# Mutating a nanobody against a Proteus mirabilis tetratricopeptide repeat protein

The nanobody covers a mostly helical surface of a tetratricopeptide repeat protein from Proteus mirabilis, where aromatic rings, leucines and alanines lie alongside polar side chains. All structures here are computed, and every statement about binding is inferred from them, with nothing measured.

Target sequence: VKQDYHNAFLWSQKAAEQGEALAQLRLGNLYYDGQGVKQDYHNAFLWTQKAAEQGEALAQLRLGNLYYDGQGVKQDYHNAFLWFQKAAE

Starting nanobody: QVQLVESGGGLVQAGGSLRLSCVVSGSISSRYIMGWYRQAPGKQRELVAAISSDGVTFYVDSVKGRFTISKDNAKKTVYLQMNSLKPEDTADYFCNLGLRDNLAFRVWGQGTQVTVSS

Predicted starting complex, target first:
Amino acid sequence: VKQDYHNAFLWSQKAAEQGEALAQLRLGNLYYDGQGVKQDYHNAFLWTQKAAEQGEALAQLRLGNLYYDGQGVKQDYHNAFLWFQKAAE
Amino acid sequence: QVQLVESGGGLVQAGGSLRLSCVVSGSISSRYIMGWYRQAPGKQRELVAAISSDGVTFYVDSVKGRFTISKDNAKKTVYLQMNSLKPEDTADYFCNLGLRDNLAFRVWGQGTQVTVSS
Repeated sequence: VKQDYHNAFLWSQKAAEQGEALAQLRLGNLYYDGQGVKQDYHNAFLWTQKAAEQGEALAQLRLGNLYYDGQGVKQDYHNAFLWFQKAAE
Repeated sequence: QVQLVESGGGLVQAGGSLRLSCVVSGSISSRYIMGWYRQAPGKQRELVAAISSDGVTFYVDSVKGRFTISKDNAKKTVYLQMNSLKPEDTADYFCNLGLRDNLAFRVWGQGTQVTVSS
């Protein structure tokens, strides 16, 4: 339901702003899909990057894909492969 | 279900060439990354080169211009052509398969030894 997605966005935003890596990943995904918030690849990139820099492996994989596909960030295969490698560690 | 089998290693003089092969058995997703890693005695395993299912390649600086990664989809094989080999290239070489859409999926081969004599 539309209202349930917006509430999920607000809760994820609150936790993400407090620095919780999994919440930052969830917020990035909500921006990527446009669920509970208008789709915004740039914000998807920024929040996914924060989670990846905290060591969250799934966020590192998704950050690699954002660079690979050029979504919310200029396409950069070199950075994509570096983040794919880090996610595999 | 997915297995990787490396071959093509051996002893070669400095300046020589070898071609490594990695044959994939089983079914894989269309969004894969395959790579060659190497491990010298007493050192950590390190990435050498990688190739995506789309054919995008990546090389570490120490092998750029000397090594070429390629694939043959019909044979389900990834190759590493190693030219201008140096003694510091001596290592066990391992093939790796991962997926861009599934963090948990990762497969390693058993390795093939490359020894470069001076």

Numbering is sequential along each chain and follows no antibody scheme. In the starting model, the binder's I33, A50, V56 and F58 gather around target F81, while its S52 and D54 hydrogen-bond to target Y68. From CDR3, R100 hydrogen-bonds to target N65, forms a salt bridge with target D69 and lies against target Y68 and F84. Binder L103 covers target A57, L58, L61 and A87, binder R106 rests on target A88, and the framework's L47 meets target Q85. Each mutant is compared with the baseline, the best design up to that point.

## G98L

By the model's reckoning, the G98L mutant is a stronger binder than the starting design. The CDR3 glycine has no lasting contact, whereas leucine reaches target L61 and F84, probably filling a hydrophobic gap. Binder R106 also gains a hydrogen bond to the backbone of target A87. This mutant becomes the baseline.

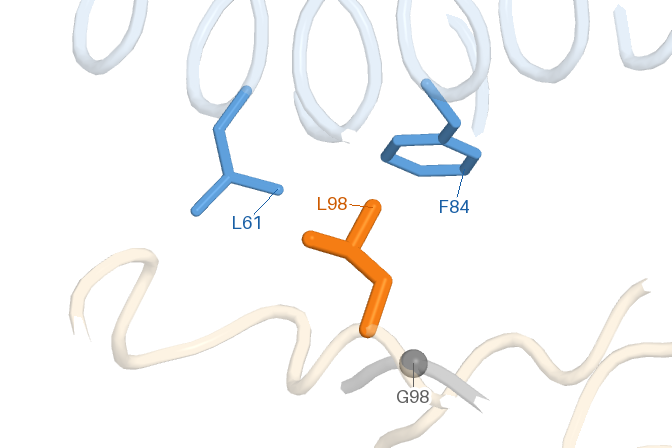
G98L beside target L61 and F84, with the old residue in gray, the new one in orange and the target's residues in blue. The close-ups each come from a single predicted structure, whose polar contacts are dashed; the text goes by what most predictions agree on, which may be fewer bonds.

## R31T

After R31T, the predicted affinity is about the same. This CDR1 arginine forms a salt bridge with target D69, and threonine keeps no steady hold on the target, so the bridge appears dispensable. The baseline keeps R31.

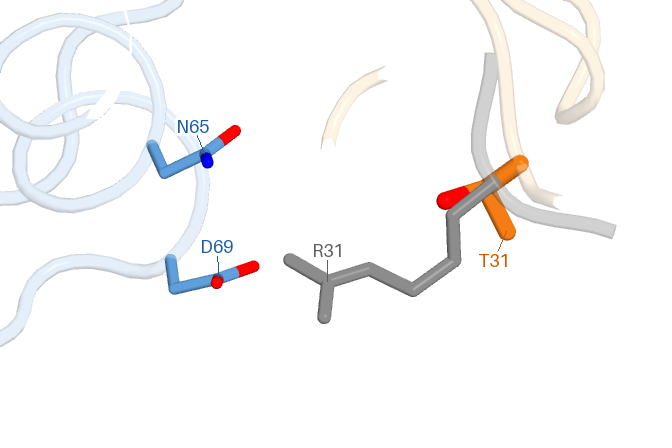
R31T, with target N65 and D69.

## V56W+L98T

For V56W+L98T, computed affinity is far lower than the baseline's. V56 in CDR2 normally lies against target Y77 and F81, and binder L98 against target L61 and F84. The mutant cannot be placed reliably, so its contacts are unknown. Crowding by tryptophan or lost hydrophobic cover with threonine could each be responsible.

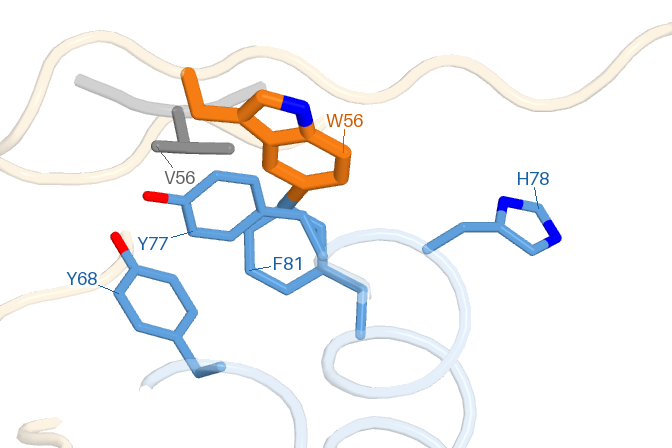
V56W, with target Y68, Y77, H78 and F81.

## F58G

Introduce F58G and what you get is a decline in predicted binding. The CDR2 phenylalanine spans target H78, F81 and L82, while glycine only grazes F81. Removing the side chain probably leaves this stretch of helix uncovered, and may also loosen the binder's backbone.

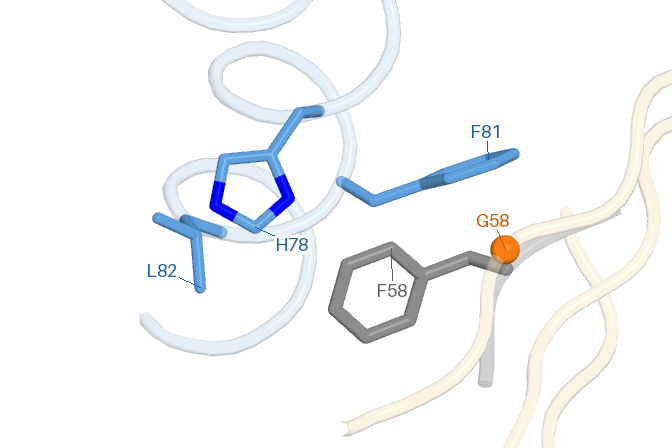
F58G, with target H78, F81 and L82.

## L98A

The model makes L98A a weaker binder than the baseline. Alanine falls short of target L61 and F84, which supports the idea that leucine fills a gap there. The effects spread along CDR3: R100 no longer packs against target N65, and R106 loses its hydrogen bond to the backbone of target A87.

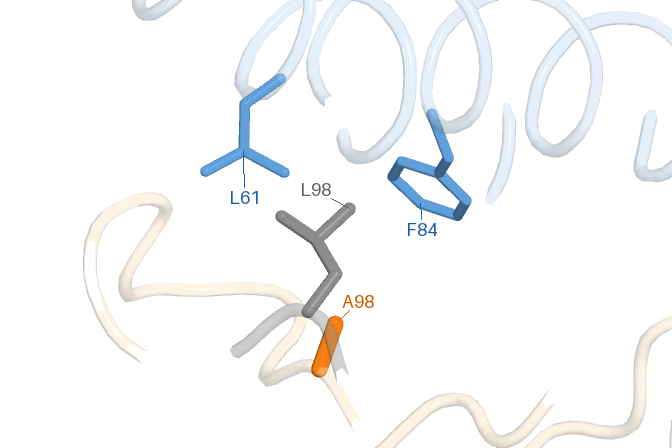
L98A, with target L61 and F84.

## I33V

After I33V, the expected affinity is essentially unchanged. Valine at this CDR1 position still meets target F81 and F84, so the extra carbon of isoleucine seems to add little. I33 stays.

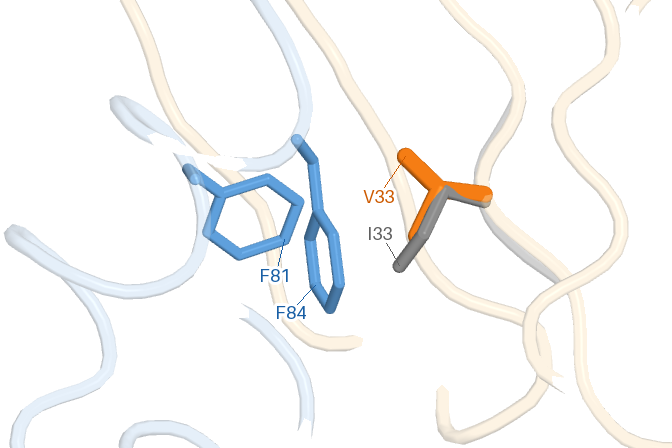
I33V, with target F81 and F84.

## T57V

For T57V, modelled affinity is similar to the baseline's. Threonine and valine both merely brush target F81 from CDR2, so exchanging a hydroxyl for a methyl hardly alters the interface. The mutation is not kept.

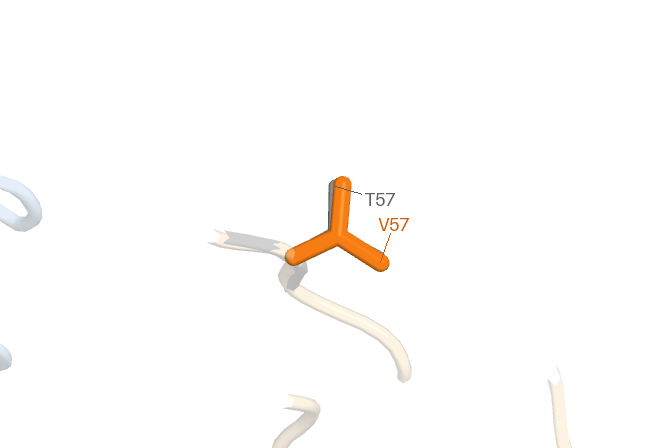
T57V, with no target residue near enough to draw.

## R31F+F58V

Introduce R31F+F58V and predicted binding falls steeply. The mutations remove the arginine that pairs with target D69 and the ring that covers target H78, F81 and L82, and no trustworthy pose emerges. R31T suggests that the salt bridge alone is not the issue, but a bulky phenylalanine at 31 and a short valine at 58 both remain suspects.

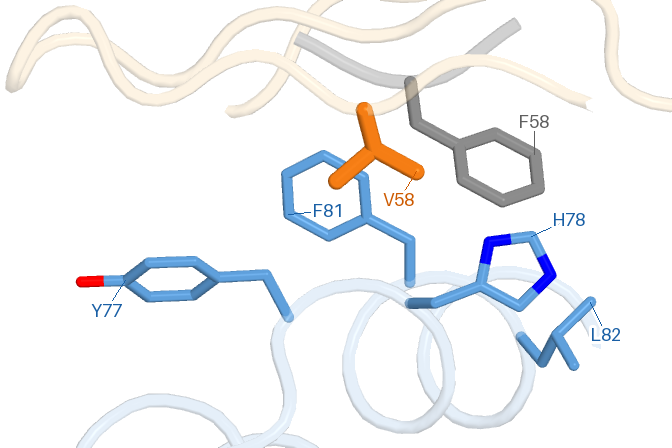
F58V, with target Y77, H78, F81 and L82.

## I33L+R100L

By the model's reckoning, I33L+R100L binds more weakly than the baseline. Leucine at 100 touches target L61 and F84 but cannot reproduce arginine's polar bonds to target N65 and D69. Leucine at 33 keeps target F81 and loses F84.

The pose shifts too. Binder R31 gains a hydrogen bond to target N65, and both it and binder D54 settle against target Y68. Meanwhile binder L47, F58 and L98 let go of target Q85, L82 and L61, respectively. Losing the arginine's network is a plausible cost, though this pair does not isolate it.

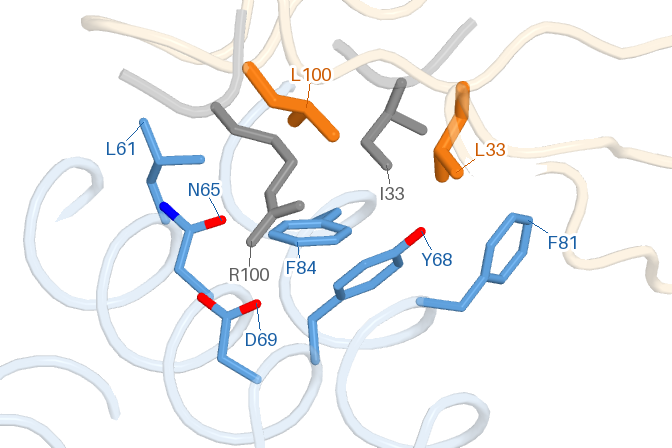
I33L+R100L, with target L61, N65, Y68, D69, F81 and F84.

## I33F

After I33F, the computed affinity is much lower. Phenylalanine meets target F81 and F84 as isoleucine does, and the only loss is the packing of binder R100 against target N65. The contacts do not account for so large a drop, though the ring may be too bulky for the space.

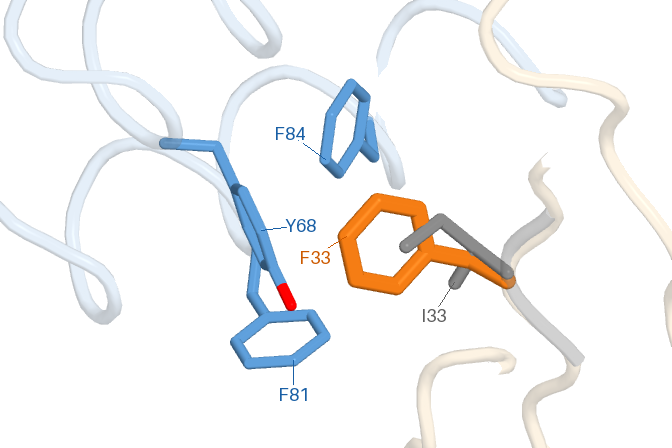
I33F, with target Y68, F81 and F84.

## I33W

For I33W, predicted affinity is far below the baseline's. Tryptophan reaches target Y68 as well as F81 and F84, but the nanobody moves. Binder L47 trades target Q85 for F81, binder Y37 hydrogen-bonds to that glutamine, and binder A104 meets target A87. In CDR2, V56 comes off target F81 and F58 off target L82. The large ring probably forces a poorer overall fit despite the new contacts.

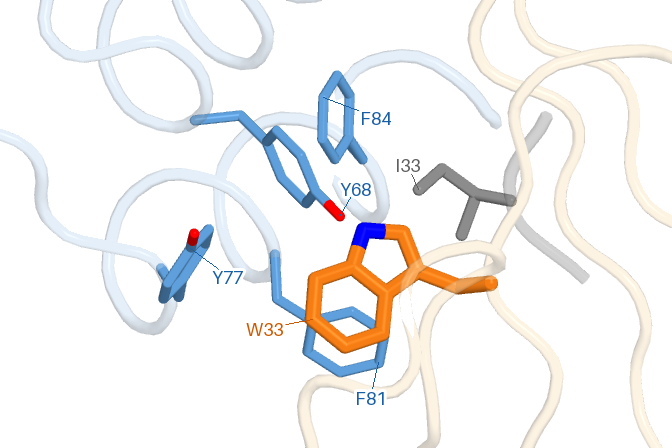
I33W, with target Y68, Y77, F81 and F84.

## N102W

Introduce N102W and modelled binding declines. The CDR3 asparagine only skims target L61, whereas tryptophan reaches out to target N29 and R62. Binder F58 loses target L82 at the same time, so the added reach may come at the expense of seating elsewhere.

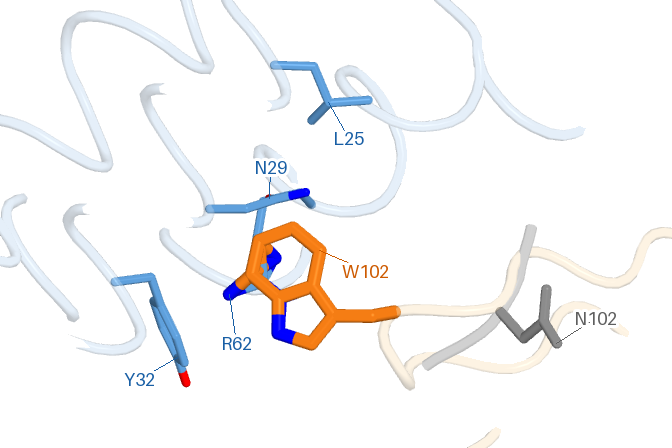
N102W, with the old binder laid onto the new pose, beside target L25, N29, Y32 and R62.

## F58E

The model rates F58E about as good a binder as the baseline. Glutamate gives up target L82, but stays against target F81 and replaces packing on target H78 with a hydrogen bond. That polar contact may compensate for the missing ring. The baseline is unchanged.

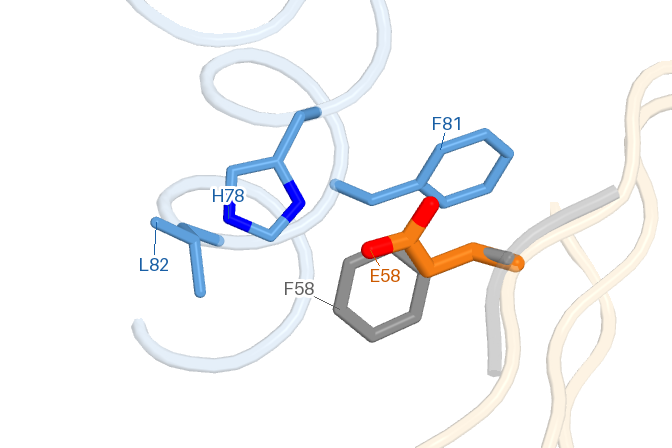
F58E, with target H78, F81 and L82.

## F58Y+L98I

After F58Y+L98I, the expected affinity is much the same. Tyrosine retains target H78 and F81 but not L82, and isoleucine retains target F84 while exchanging L61 for A88. The salt bridge from binder R31 to target D69 also disappears. These conservative mutations seem to preserve the central packing, and neither is carried forward.

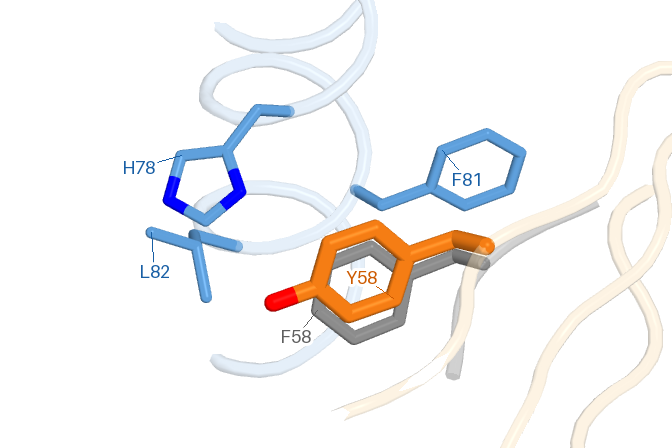
F58Y, with target H78, F81 and L82.

## F58H+L99N

For F58H+L99N, predicted affinity is higher than the baseline's. Histidine holds target H78 and F81 and releases L82. Position 99 in CDR3 only grazes target L61 before and after, and binder R31 loses its salt bridge to target D69. These contacts neither explain the gain nor assign it to one mutation. Both enter the baseline, alongside G98L.

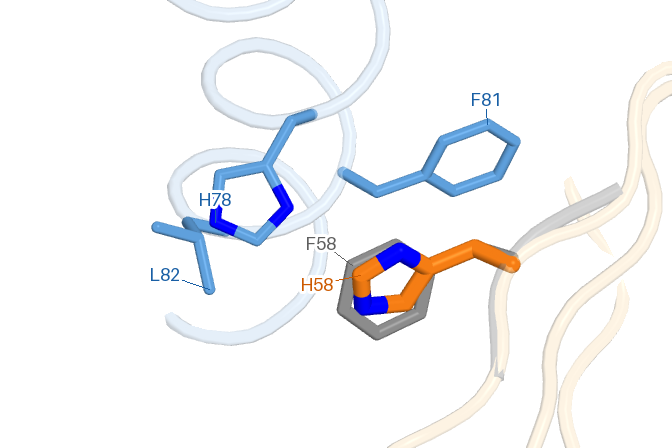
F58H, with target H78, F81 and L82.

## F105L

Introduce F105L and what you get is an improvement in computed binding. Neither side chain at this CDR3 position touches the target consistently, and binder W108 loses its contact with target A88. The benefit may be indirect, perhaps through how the loop sits, but the contacts do not show it. F105L joins the baseline.

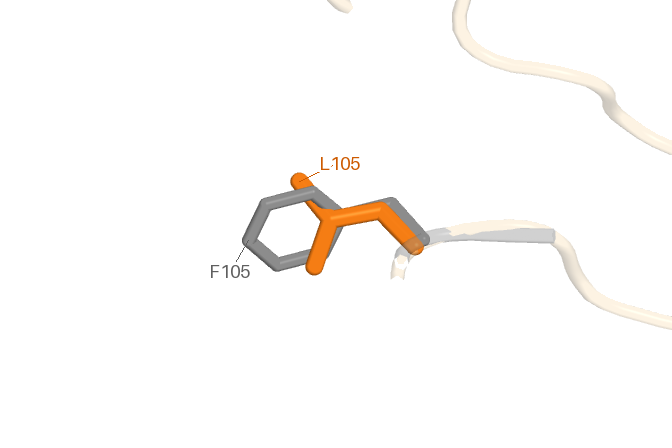
F105L, with no target residue near enough to draw.

## T57N

By the model's reckoning, T57N binds about as well as the baseline. Asparagine, like threonine and valine, makes only glancing contact with target F81, which suggests that this side chain matters little. T57 stays.

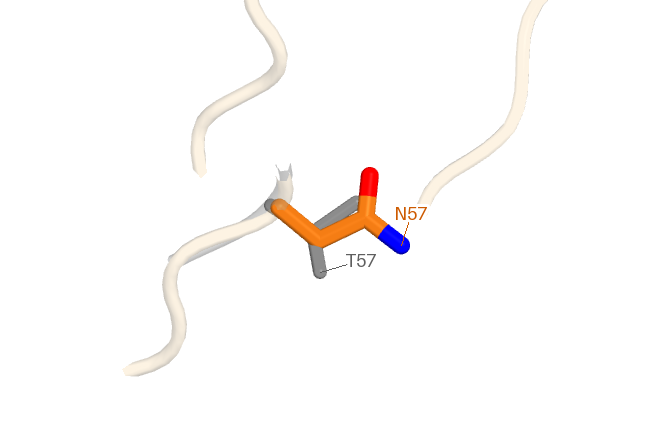
T57N, with no target residue near enough to draw.

## H58F

After H58F, the modelled affinity is about the same. In the current baseline histidine rests only on target F81, and restoring phenylalanine recovers target H78 and L82 without clear benefit. This hints that L99N drove the gain of F58H+L99N, although the background now includes F105L. H58 is retained.

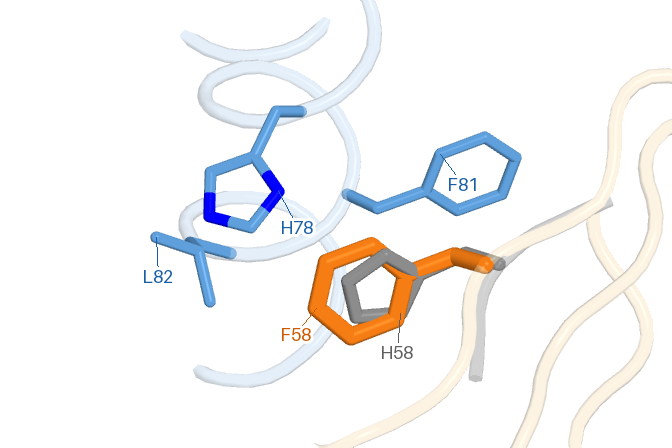
H58F, with target H78, F81 and L82.

## I33L

For I33L alone, predicted affinity is lower than the baseline's. Leucine touches target F81 and F84 just as isoleucine does, so the difference is probably shape: isoleucine and valine branch at the β-carbon, and leucine branches farther out. I33L may therefore also have contributed to the decline with I33L+R100L. I33 stays.

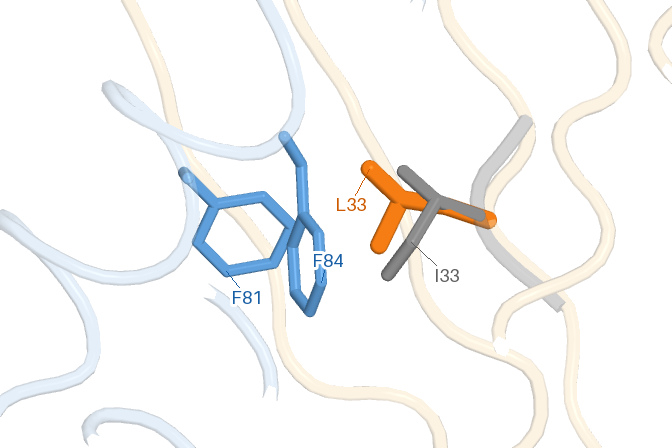
I33L, with target F81 and F84.

## The final design: F58H+G98L+L99N+F105L

The best design overall carries F58H+G98L+L99N+F105L. It is predicted to bind far better than the starting nanobody, and its interface is modelled with confidence.

Final nanobody: QVQLVESGGGLVQAGGSLRLSCVVSGSISSRYIMGWYRQAPGKQRELVAAISSDGVTHYVDSVKGRFTISKDNAKKTVYLQMNSLKPEDTADYFCNLLNRDNLALRVWGQGTQVTVSS

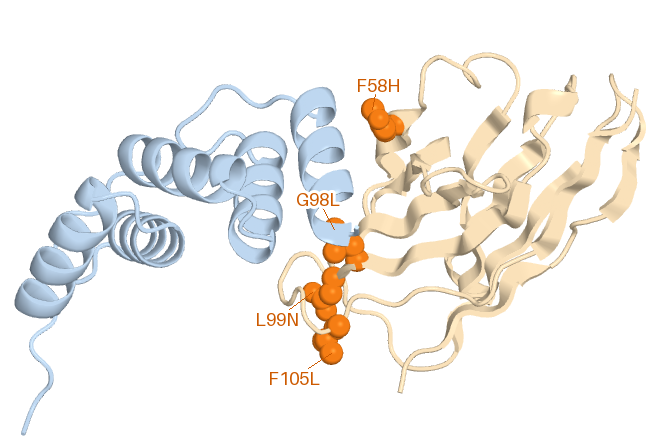
The final complex, with the target in pale blue, the binder in pale orange and the side chains that differ from the start as orange spheres.

## What this target wants from a binder

The predictions favor closely fitted hydrophobic cover over target F81 and F84. Binder position 33 does best with a compact, β-branched isoleucine or valine. Position 98 wants an aliphatic side chain long enough to reach target F84: leucine also meets target L61 and A88 in the final model, and isoleucine is tolerated alongside F58Y. Position 58 is more permissive, with phenylalanine, histidine, glutamate and tyrosine (alongside L98I) all lying against target F81.

Around this core, the favored designs keep binder S52 and D54 hydrogen-bonded to target Y68, and binder R100 engaged with target N65 and D69. They also keep the hydrophobic packing of binder V56 and L103, though none of these residues is tested by a single mutation. In CDR3 the predictions favor L105 and probably N99, for reasons the contacts leave open. Threonine at binder 31 and valine or asparagine at 57 make little difference.

On the binder, the predictions argue against leucine and especially aromatic rings at 33, glycine or alanine at 98, glycine at 58 and tryptophan at 102. They also disfavor the pairs V56W+L98T, R31F+F58V and I33L+R100L. In these models, a larger side chain helps where there seems to be a gap to fill, and touching more of the target is not enough by itself.